Designing a minibinder for the ArsD repressor

This site on ArsD, the arsenical resistance operon trans-acting repressor from Spirochaetaceae, poses a problem of mixed chemistry. Aromatic and aliphatic side chains lie among proline-rich loops and a short helix bearing polar groups. An 85-residue binder has to cover the nonpolar parts while leaving the polar ones with partners or access to water. Every structure and binding outcome here comes from computation, and none from experiment.

Target sequence: MNAEQVVRIFVPPTGECAGDNTWEKAARGIEERLRRRTGIKVRFETIYLFSPEFFAHPEVAQLIQSGQKPPIIMVNNRIIQAGGKLRERTIREALEG

Starting binder: MFKLYGEDEGKDVEDFLVNSGFEIEDLSKVVFEQDLKDDEVLTLTAKLISEEEVSVKTSFGGHTETFTVPAKKLLDFLINFLKKQ

Folding the sequences together gives this model.
Amino acid sequence: MNAEQVVRIFVPPTGECAGDNTWEKAARGIEERLRRRTGIKVRFETIYLFSPEFFAHPEVAQLIQSGQKPPIIMVNNRIIQAGGKLRERTIREALEG
Amino acid sequence: MFKLYGEDEGKDVEDFLVNSGFEIEDLSKVVFEQDLKDDEVLTLTAKLISEEEVSVKTSFGGHTETFTVPAKKLLDFLINFLKKQ
Repeated sequence: MNAEQVVRIFVPPTGECAGDNTWEKAARGIEERLRRRTGIKVRFETIYLFSPEFFAHPEVAQLIQSGQKPPIIMVNNRIIQAGGKLRERTIREALEG
Repeated sequence: MFKLYGEDEGKDVEDFLVNSGFEIEDLSKVVFEQDLKDDEVLTLTAKLISEEEVSVKTSFGGHTETFTVPAKKLLDFLINFLKKQ
């Protein structure tokens, strides 16, 4: 059975009035390309730091407590990146591995 | 780096929290700051809504979000931050 995989991206606030929907747009673009190019069954979630969803992930909270910088990227239940940019190749390799 | 401050910005609040323990009532007395980029800081403040819930306001780069979260989850986060210092 092909279970849907989940990519979670933890980011700082961007607000409604920010011209910076960049995290969500970048994530949606990567999600669309991954589905189209690979056929991988995947769902992306954007989670704001200190939201209720953030507090449901204590391993991410620990990274933030230790001074790691966003974005924090989690594939299924495994953190694959702290800091840096959203990169399709990094996420694809984690999904395939 | 993580920093905890009282409204007065100071060691007095931090010393109090370390010495007396950090309770739910104290959540409205502190400002949590985190350096996320070279010159940008995430700031978190909280206001108690009830004995069980807190309104958390985060600010970063001029952008603000507000969340309602269980007070205990925020309290536990801040206590663990203090223990890791």

The starting design is the first lead. Its Phe32, Leu42, Leu44, Thr58, Phe67 and Phe77 gather around the target's Phe50, while its Phe60 and His63 lie against the loop containing target Pro13. Substitutions always refer to the binder, and each mutant is built on the current lead.

F32L+E65W+F77L: predicted binding deteriorates sharply versus the current lead. The mutant has no reliable docked position, so its new contacts cannot be described. Both replaced phenylalanines touch target Phe50 in the lead, and Phe77 also reaches target Phe54, Phe55, Ala61 and Gln65. Losing two rings may strip too much cover, though the bulky tryptophan could also contribute.

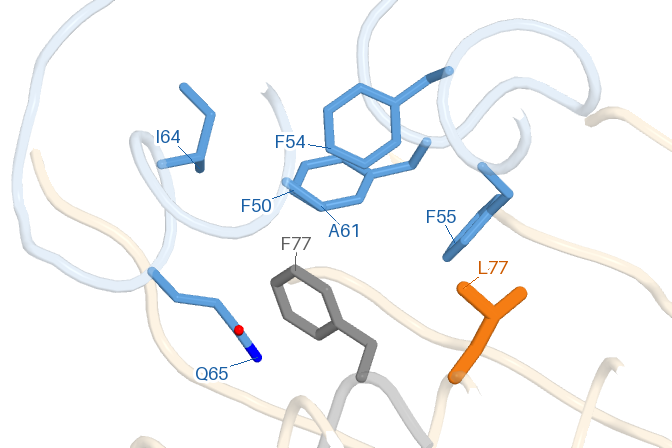
F77L near target Phe50, Phe54 and Phe55, with the old side chain gray, the new one orange and target residues blue. Throughout, dashed lines are the polar contacts of just the one model drawn; the text goes by what most predictions agree on, which may be fewer bonds.

Should the binder carry Q34R+L44F+F60E+K84W, its affinity is expected to fall steeply. Again the placement is uncertain. In the lead, Gln34 hydrogen-bonds to the backbone of target Ile64, Leu44 meets target Phe50, and Phe60 covers target Pro12 and Pro13. A carboxylate is a poor partner for proline rings, making F60E one suspect among the four.

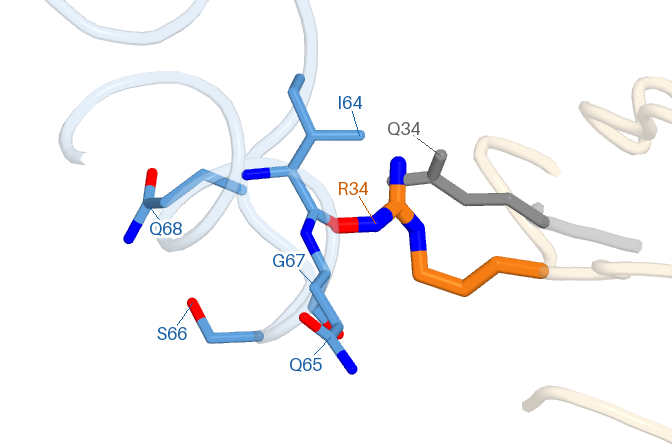
Q34R beside target Ile64, Gln65 and Gly67.

In terms of predicted binding, H63S+E65L+F77E is a long step backward, with no dependable complex. It removes the histidine that bonds to the backbone of target Thr14 and puts a charge where Phe77 meets three target phenylalanines. Burying that charge would probably be costly.

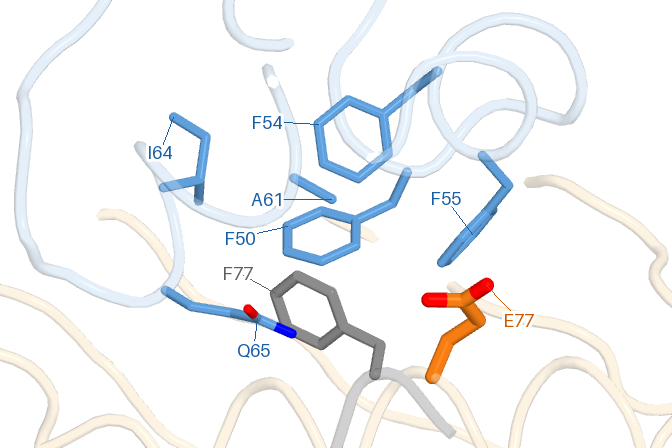
F77E, overlaid on the earlier design's pose, near target Phe50, Phe54 and Phe55.

The F2L+V69A+K84P mutant is predicted to be a much weaker binder than the current lead. Leu2 loses the hold that Phe2 had on target Ile64, Gln65 and Gly67, and Ala69 keeps target Phe55 but no longer reaches Pro52. Proline may also disturb the end of the binder's helix. A new salt bridge from binder Asp38 to target Lys69 evidently does not compensate.

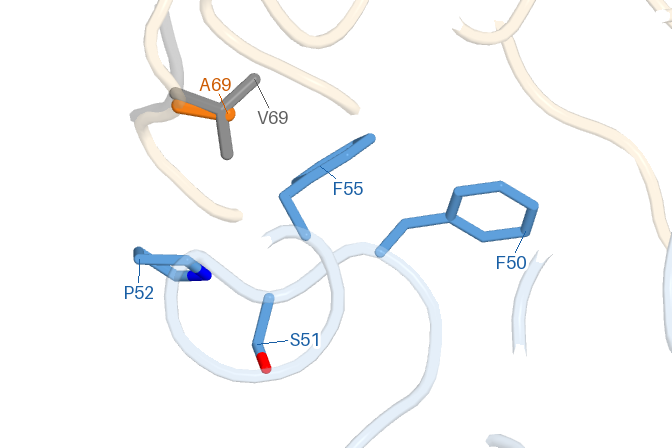
V69A beside target Pro52 and Phe55.

G21D+K84M: modelled binding improves, and this mutant becomes the current lead. Lys84 only grazed the target, whereas Met84 rests against target Gln65 and Ser66, and binder Leu42 adds target Pro12. An uncharged, flexible side chain plausibly settles more easily on this helix edge. Position 21 makes no lasting contact either way, though an indirect contribution remains possible.

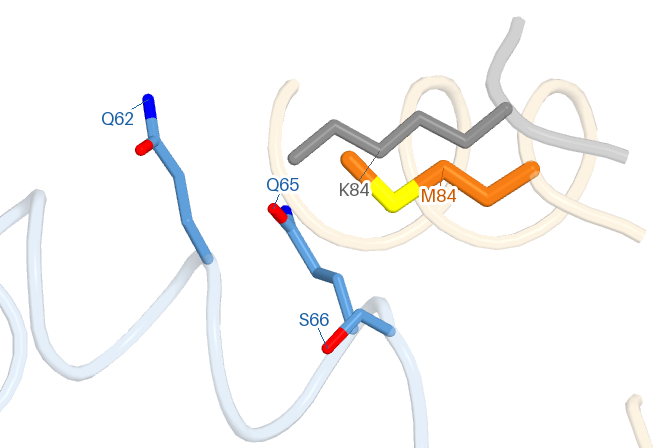
K84M beside target Gln62, Gln65 and Ser66.

With E65A+F67W+N80T+F81H, affinity is predicted to fall. Trp67 reaches the same target residues as the phenylalanine, Tyr48 and Phe50 through Pro52, so its bulk buys no new partner. Ala65 gives up target Tyr48, and His81 trades target Gln65 for Pro58. The binder shifts, and its Leu36 and Leu42 both leave target Pro12.

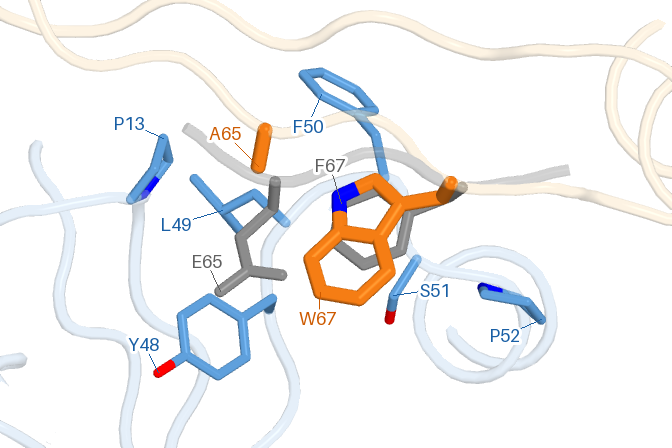
F67W and E65A near target Pro13, Tyr48 and Phe50.

For predicted binding, L36Y+L44M+H63F+N80K is an improvement, and all four substitutions are carried forward. Leu36 touched target Pro12 and Pro70; Tyr36 lies along target Gln68, Lys69 and Pro70 and hydrogen-bonds to the Gln68 backbone. Tyrosine suits such a loop, offering both a flat face and a polar group. Phe63 extends its predecessor's contacts to target Gly15, Met44 stays on target Phe50, and Lys80 remains marginal. Binder Glu40 also gains a salt bridge to target Lys69. The credit belongs to the set.

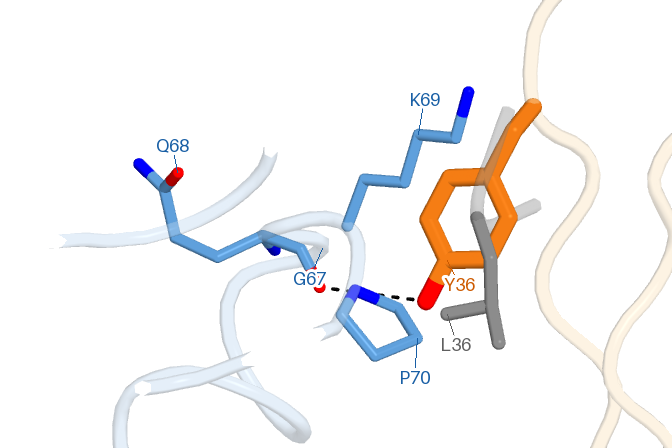
L36Y beside target Gln68, Lys69 and Pro70, with the old binder overlaid on the new pose.

The V30L+T64E+F67H mutant is a stronger binder in the model and takes over as the current lead. His67 keeps target Tyr48 and Ser51 but releases Phe50 and Pro52, and binder Phe77 also leaves Phe50. Meanwhile binder Phe2 moves onto Phe50, Phe32 adds target Gln65, and Tyr36 adds target Gly67. The smaller, more polar ring may permit better seating, but Leu30 and Glu64 could matter despite having little or no target contact.

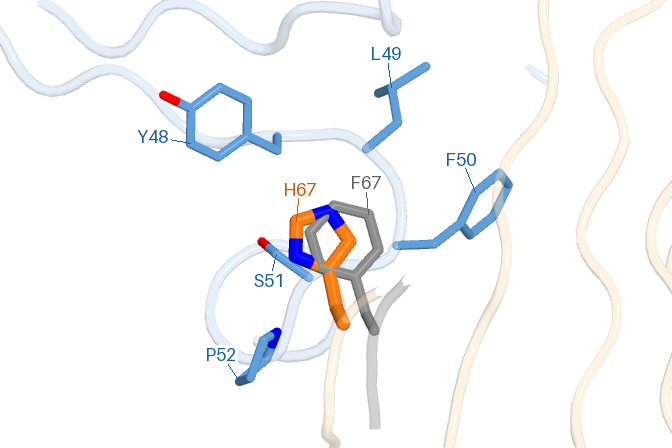
F67H beside target Tyr48, Phe50 and Ser51.

V18K+M44L+M84S: computed binding deteriorates greatly. Met84 by now lies across target Pro58, Glu59 and Gln62, while the short serine only brushes Gln62. Leu44 still meets target Phe50, but binder Phe2 no longer does, and binder Thr58 loses its hydrogen bond to the backbone of target Leu49. Lys18 is away from the interface, where it might affect the binder's fold.

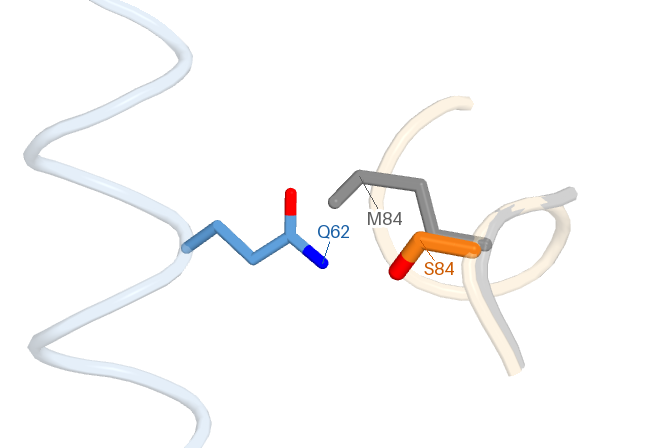
M84S beside target Gln62, with the old binder overlaid on the new pose.

If the binder takes on Q34L+I49H, its predicted affinity drops a long way. Gln34 skims target Ile64, Gln65 and Gly67, Leu34 skims Pro70 instead, and position 49 has no consistent contact. These small local differences do not explain the result. The whole binder moves, however, pulling its Phe2 off target Phe50 and its Phe32 off target Ile64 and Gln65.

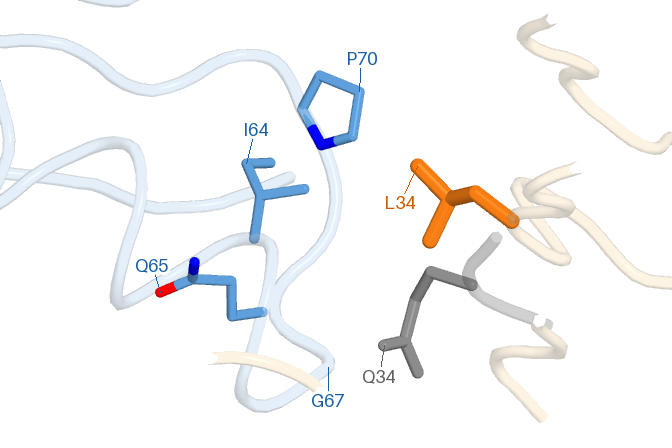
Q34L near target Ile64, Gln65, Gly67 and Pro70.

In modelled binding, M44L+I49H+E65Q is a step backward. Leu44 retains target Phe50, and the binder's new Gln65 adds target Tyr48 to its contact with Pro13. Yet binder His67 swaps Tyr48 for Phe50, Phe2 leaves Phe50, and the Thr58 hydrogen bond disappears. Those last two losses also accompanied the previous return to Leu44, hinting that methionine fits this cluster better.

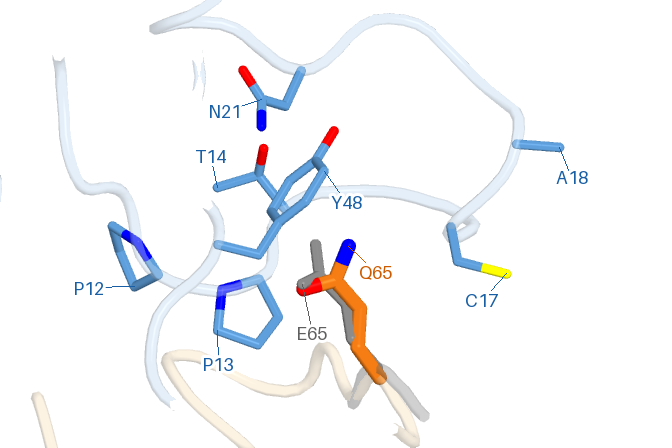
E65Q near target Pro13 and Tyr48.

Set against the current lead, F32L+E65Q is a weaker predicted binder. Phe32 spans target Phe50, Ile64 and Gln65, whereas Leu32 scarcely reaches Phe50. Binder Gln65 again picks up target Tyr48, while binder Gln85 loses its hydrogen bond to the target's Gln65. The missing ring is a likely cause, although E65Q has now appeared in two weaker mutants.

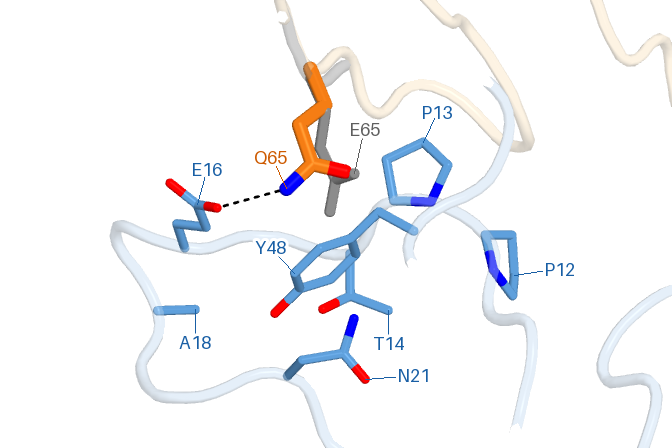
E65Q near target Pro13, Thr14 and Tyr48.

F32L+Q34M+M44L+F63H: predicted binding worsens markedly. Leu32 holds only target Phe50, and Met34 turns to target Pro70. His63 bonds to the backbone of target Gly15 but gives up Pro13. The binder shifts, and its Tyr36 loses both packing and hydrogen bonding with target Gln68, so one backbone bond is gained as another goes.

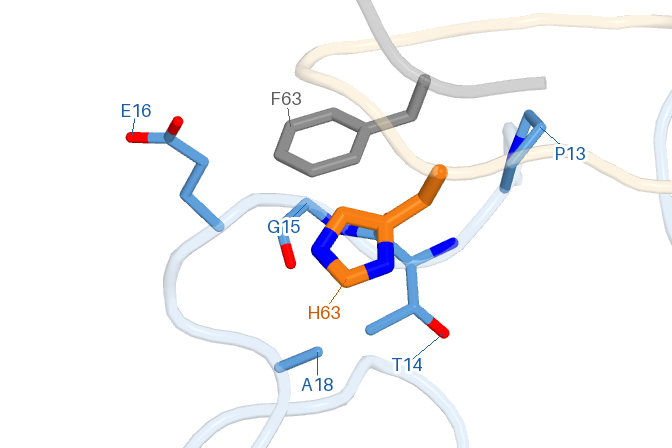
F63H beside target Pro13, Thr14 and Gly15.

Should the binder carry F32L+Q34A+F63N, its computed affinity falls heavily. Asn63 keeps all three target partners of the phenylalanine and adds a bond to the Gly15 backbone. However, Leu32 again misses target Ile64 and Gln65, Ala34 has no stable contact, and binder Leu42 leaves target Phe50 as the complex rearranges. An extra hydrogen bond apparently cannot offset these losses.

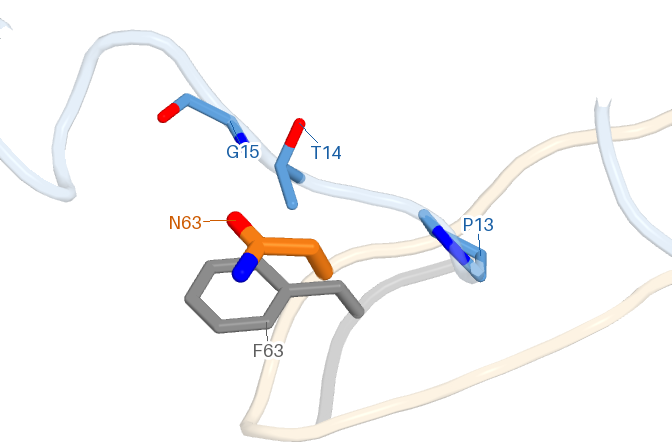
F63N beside target Pro13, Thr14 and Gly15.

In terms of predicted binding, T58P+F63M+E65D+L74V is neither a clear gain nor a clear loss, and the current lead stays. Pro58 in the binder still covers target Pro13 and Phe50 but lacks threonine's hydrogen bond, and Met63 touches only target Thr14. The shorter Asp65 gains bonds to the backbone of target Thr14 and Gly15, where a carboxylate can accept from amide groups. Val74 keeps target Phe55. The gains and losses may simply cancel.

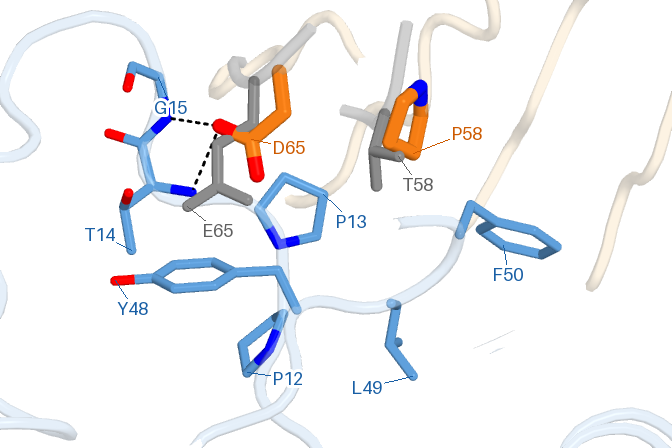
E65D and T58P near target Pro13, Thr14, Gly15 and Phe50.

The F2E+F32E+E65K+F77L mutant is expected to bind far more weakly than the current lead, and it finds no credible docked position. Two rings that meet target Phe50 become carboxylates, position 65 reverses its charge, and leucine replaces the ring lying on target Phe55, Pro58 and Ala61. Charging the hydrophobic center probably does much of the damage.

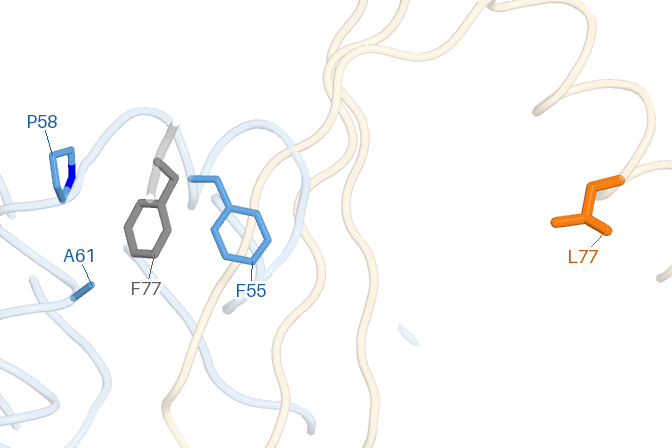
F77L, overlaid on the earlier design's pose, near target Phe55, Pro58 and Ala61.

Q34T+L42T+K73W+F81W: modelled binding declines steeply. Thr42 hardly reaches target Leu49 and Phe50, which leucine covered. Trp81 hydrogen-bonds to target Gln65 but abandons Pro58, Ala61 and Gln62, suggesting that the larger ring fits this helix face poorly. Thr34 meets target Ile64, and Trp73 merely keeps the lysine's contact with target Pro52.

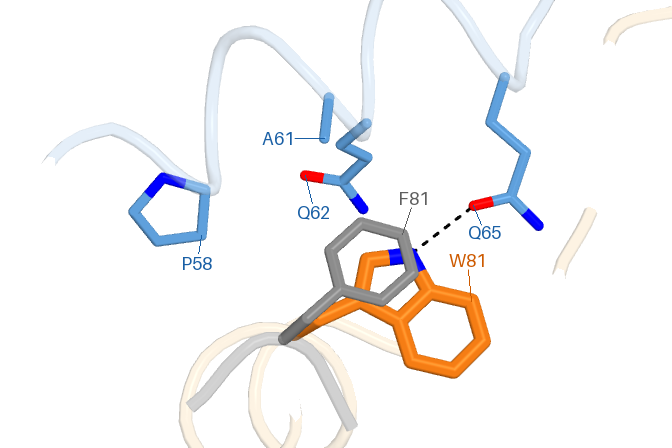
F81W near target Pro58, Ala61, Gln62 and Gln65.

With Q34F+F60W+F63L+Q85A, affinity is predicted to fall. Phe34 settles on target Gln65 and Gly67, and Leu63 keeps the same loop contacts. Trp60 adds target Pro70 to Pro12 and Pro13, but binder Tyr36 loses Pro70, so the rings may compete. Ala85 forfeits the hydrogen bond to target Gln65.

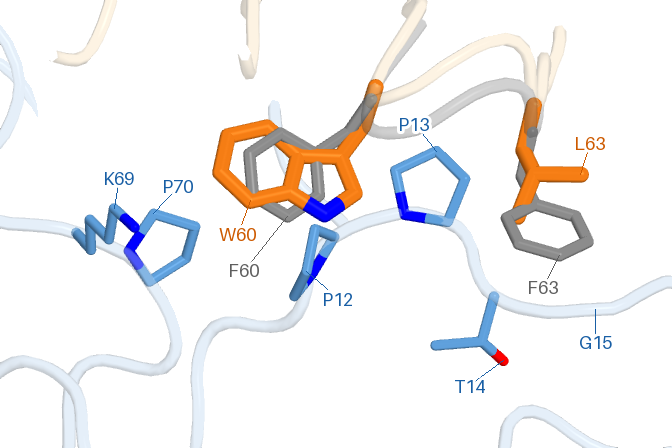
F60W and F63L near target Pro12, Pro13, Thr14 and Pro70.

The best design overall is therefore the lead carrying G21D+V30L+L36Y+L44M+H63F+T64E+F67H+N80K+K84M. It is predicted to bind far better than the start, with a confidently modelled interface.

Final binder: MFKLYGEDEGKDVEDFLVNSDFEIEDLSKLVFEQDYKDDEVLTMTAKLISEEEVSVKTSFGGFEETHTVPAKKLLDFLIKFLKMQ

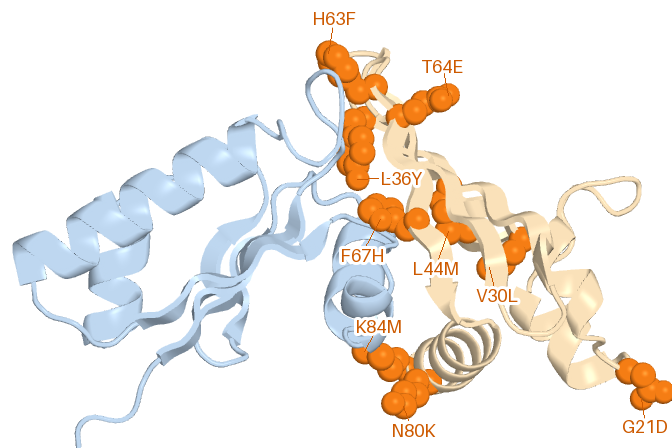
The whole final complex, with the target pale blue, the binder pale orange and side chains that differ from the start as orange spheres.

The predictions favor a hydrophobic enclosure for target Phe50, supplied by binder Phe2, Phe32, Leu42 and Met44, with Thr58 adding a bond to the neighboring target backbone. Position 32 appears to need a ring that also reaches target Ile64 and Gln65, since every mutant with leucine there fares worse. Along the target surface from Phe55 to Gln65, the preferred arrangement is binder Phe77, Phe81 and Met84, with Gln85 as a polar partner.

At the edges, the models favor binder Phe60 and Phe63 over the target's Pro12 to Gly15 loop, Tyr36 along target Gly67 to Pro70, and Glu40 opposite target Lys69. Histidine is well accommodated at binder position 67, beside target Tyr48 and Ser51. Position 65 is best left acidic, and position 34 as glutamine, since every replacement there belongs to a weaker mutant.

The predictions argue against putting charges in place of the interface rings, shortening the side chains that cover nonpolar patches, and adding tryptophan for bulk alone. They also give no support to buying one hydrogen bond with broad packing. Because substitutions always come in groups here, these preferences are inferences from combinations, and each remains to be tested singly.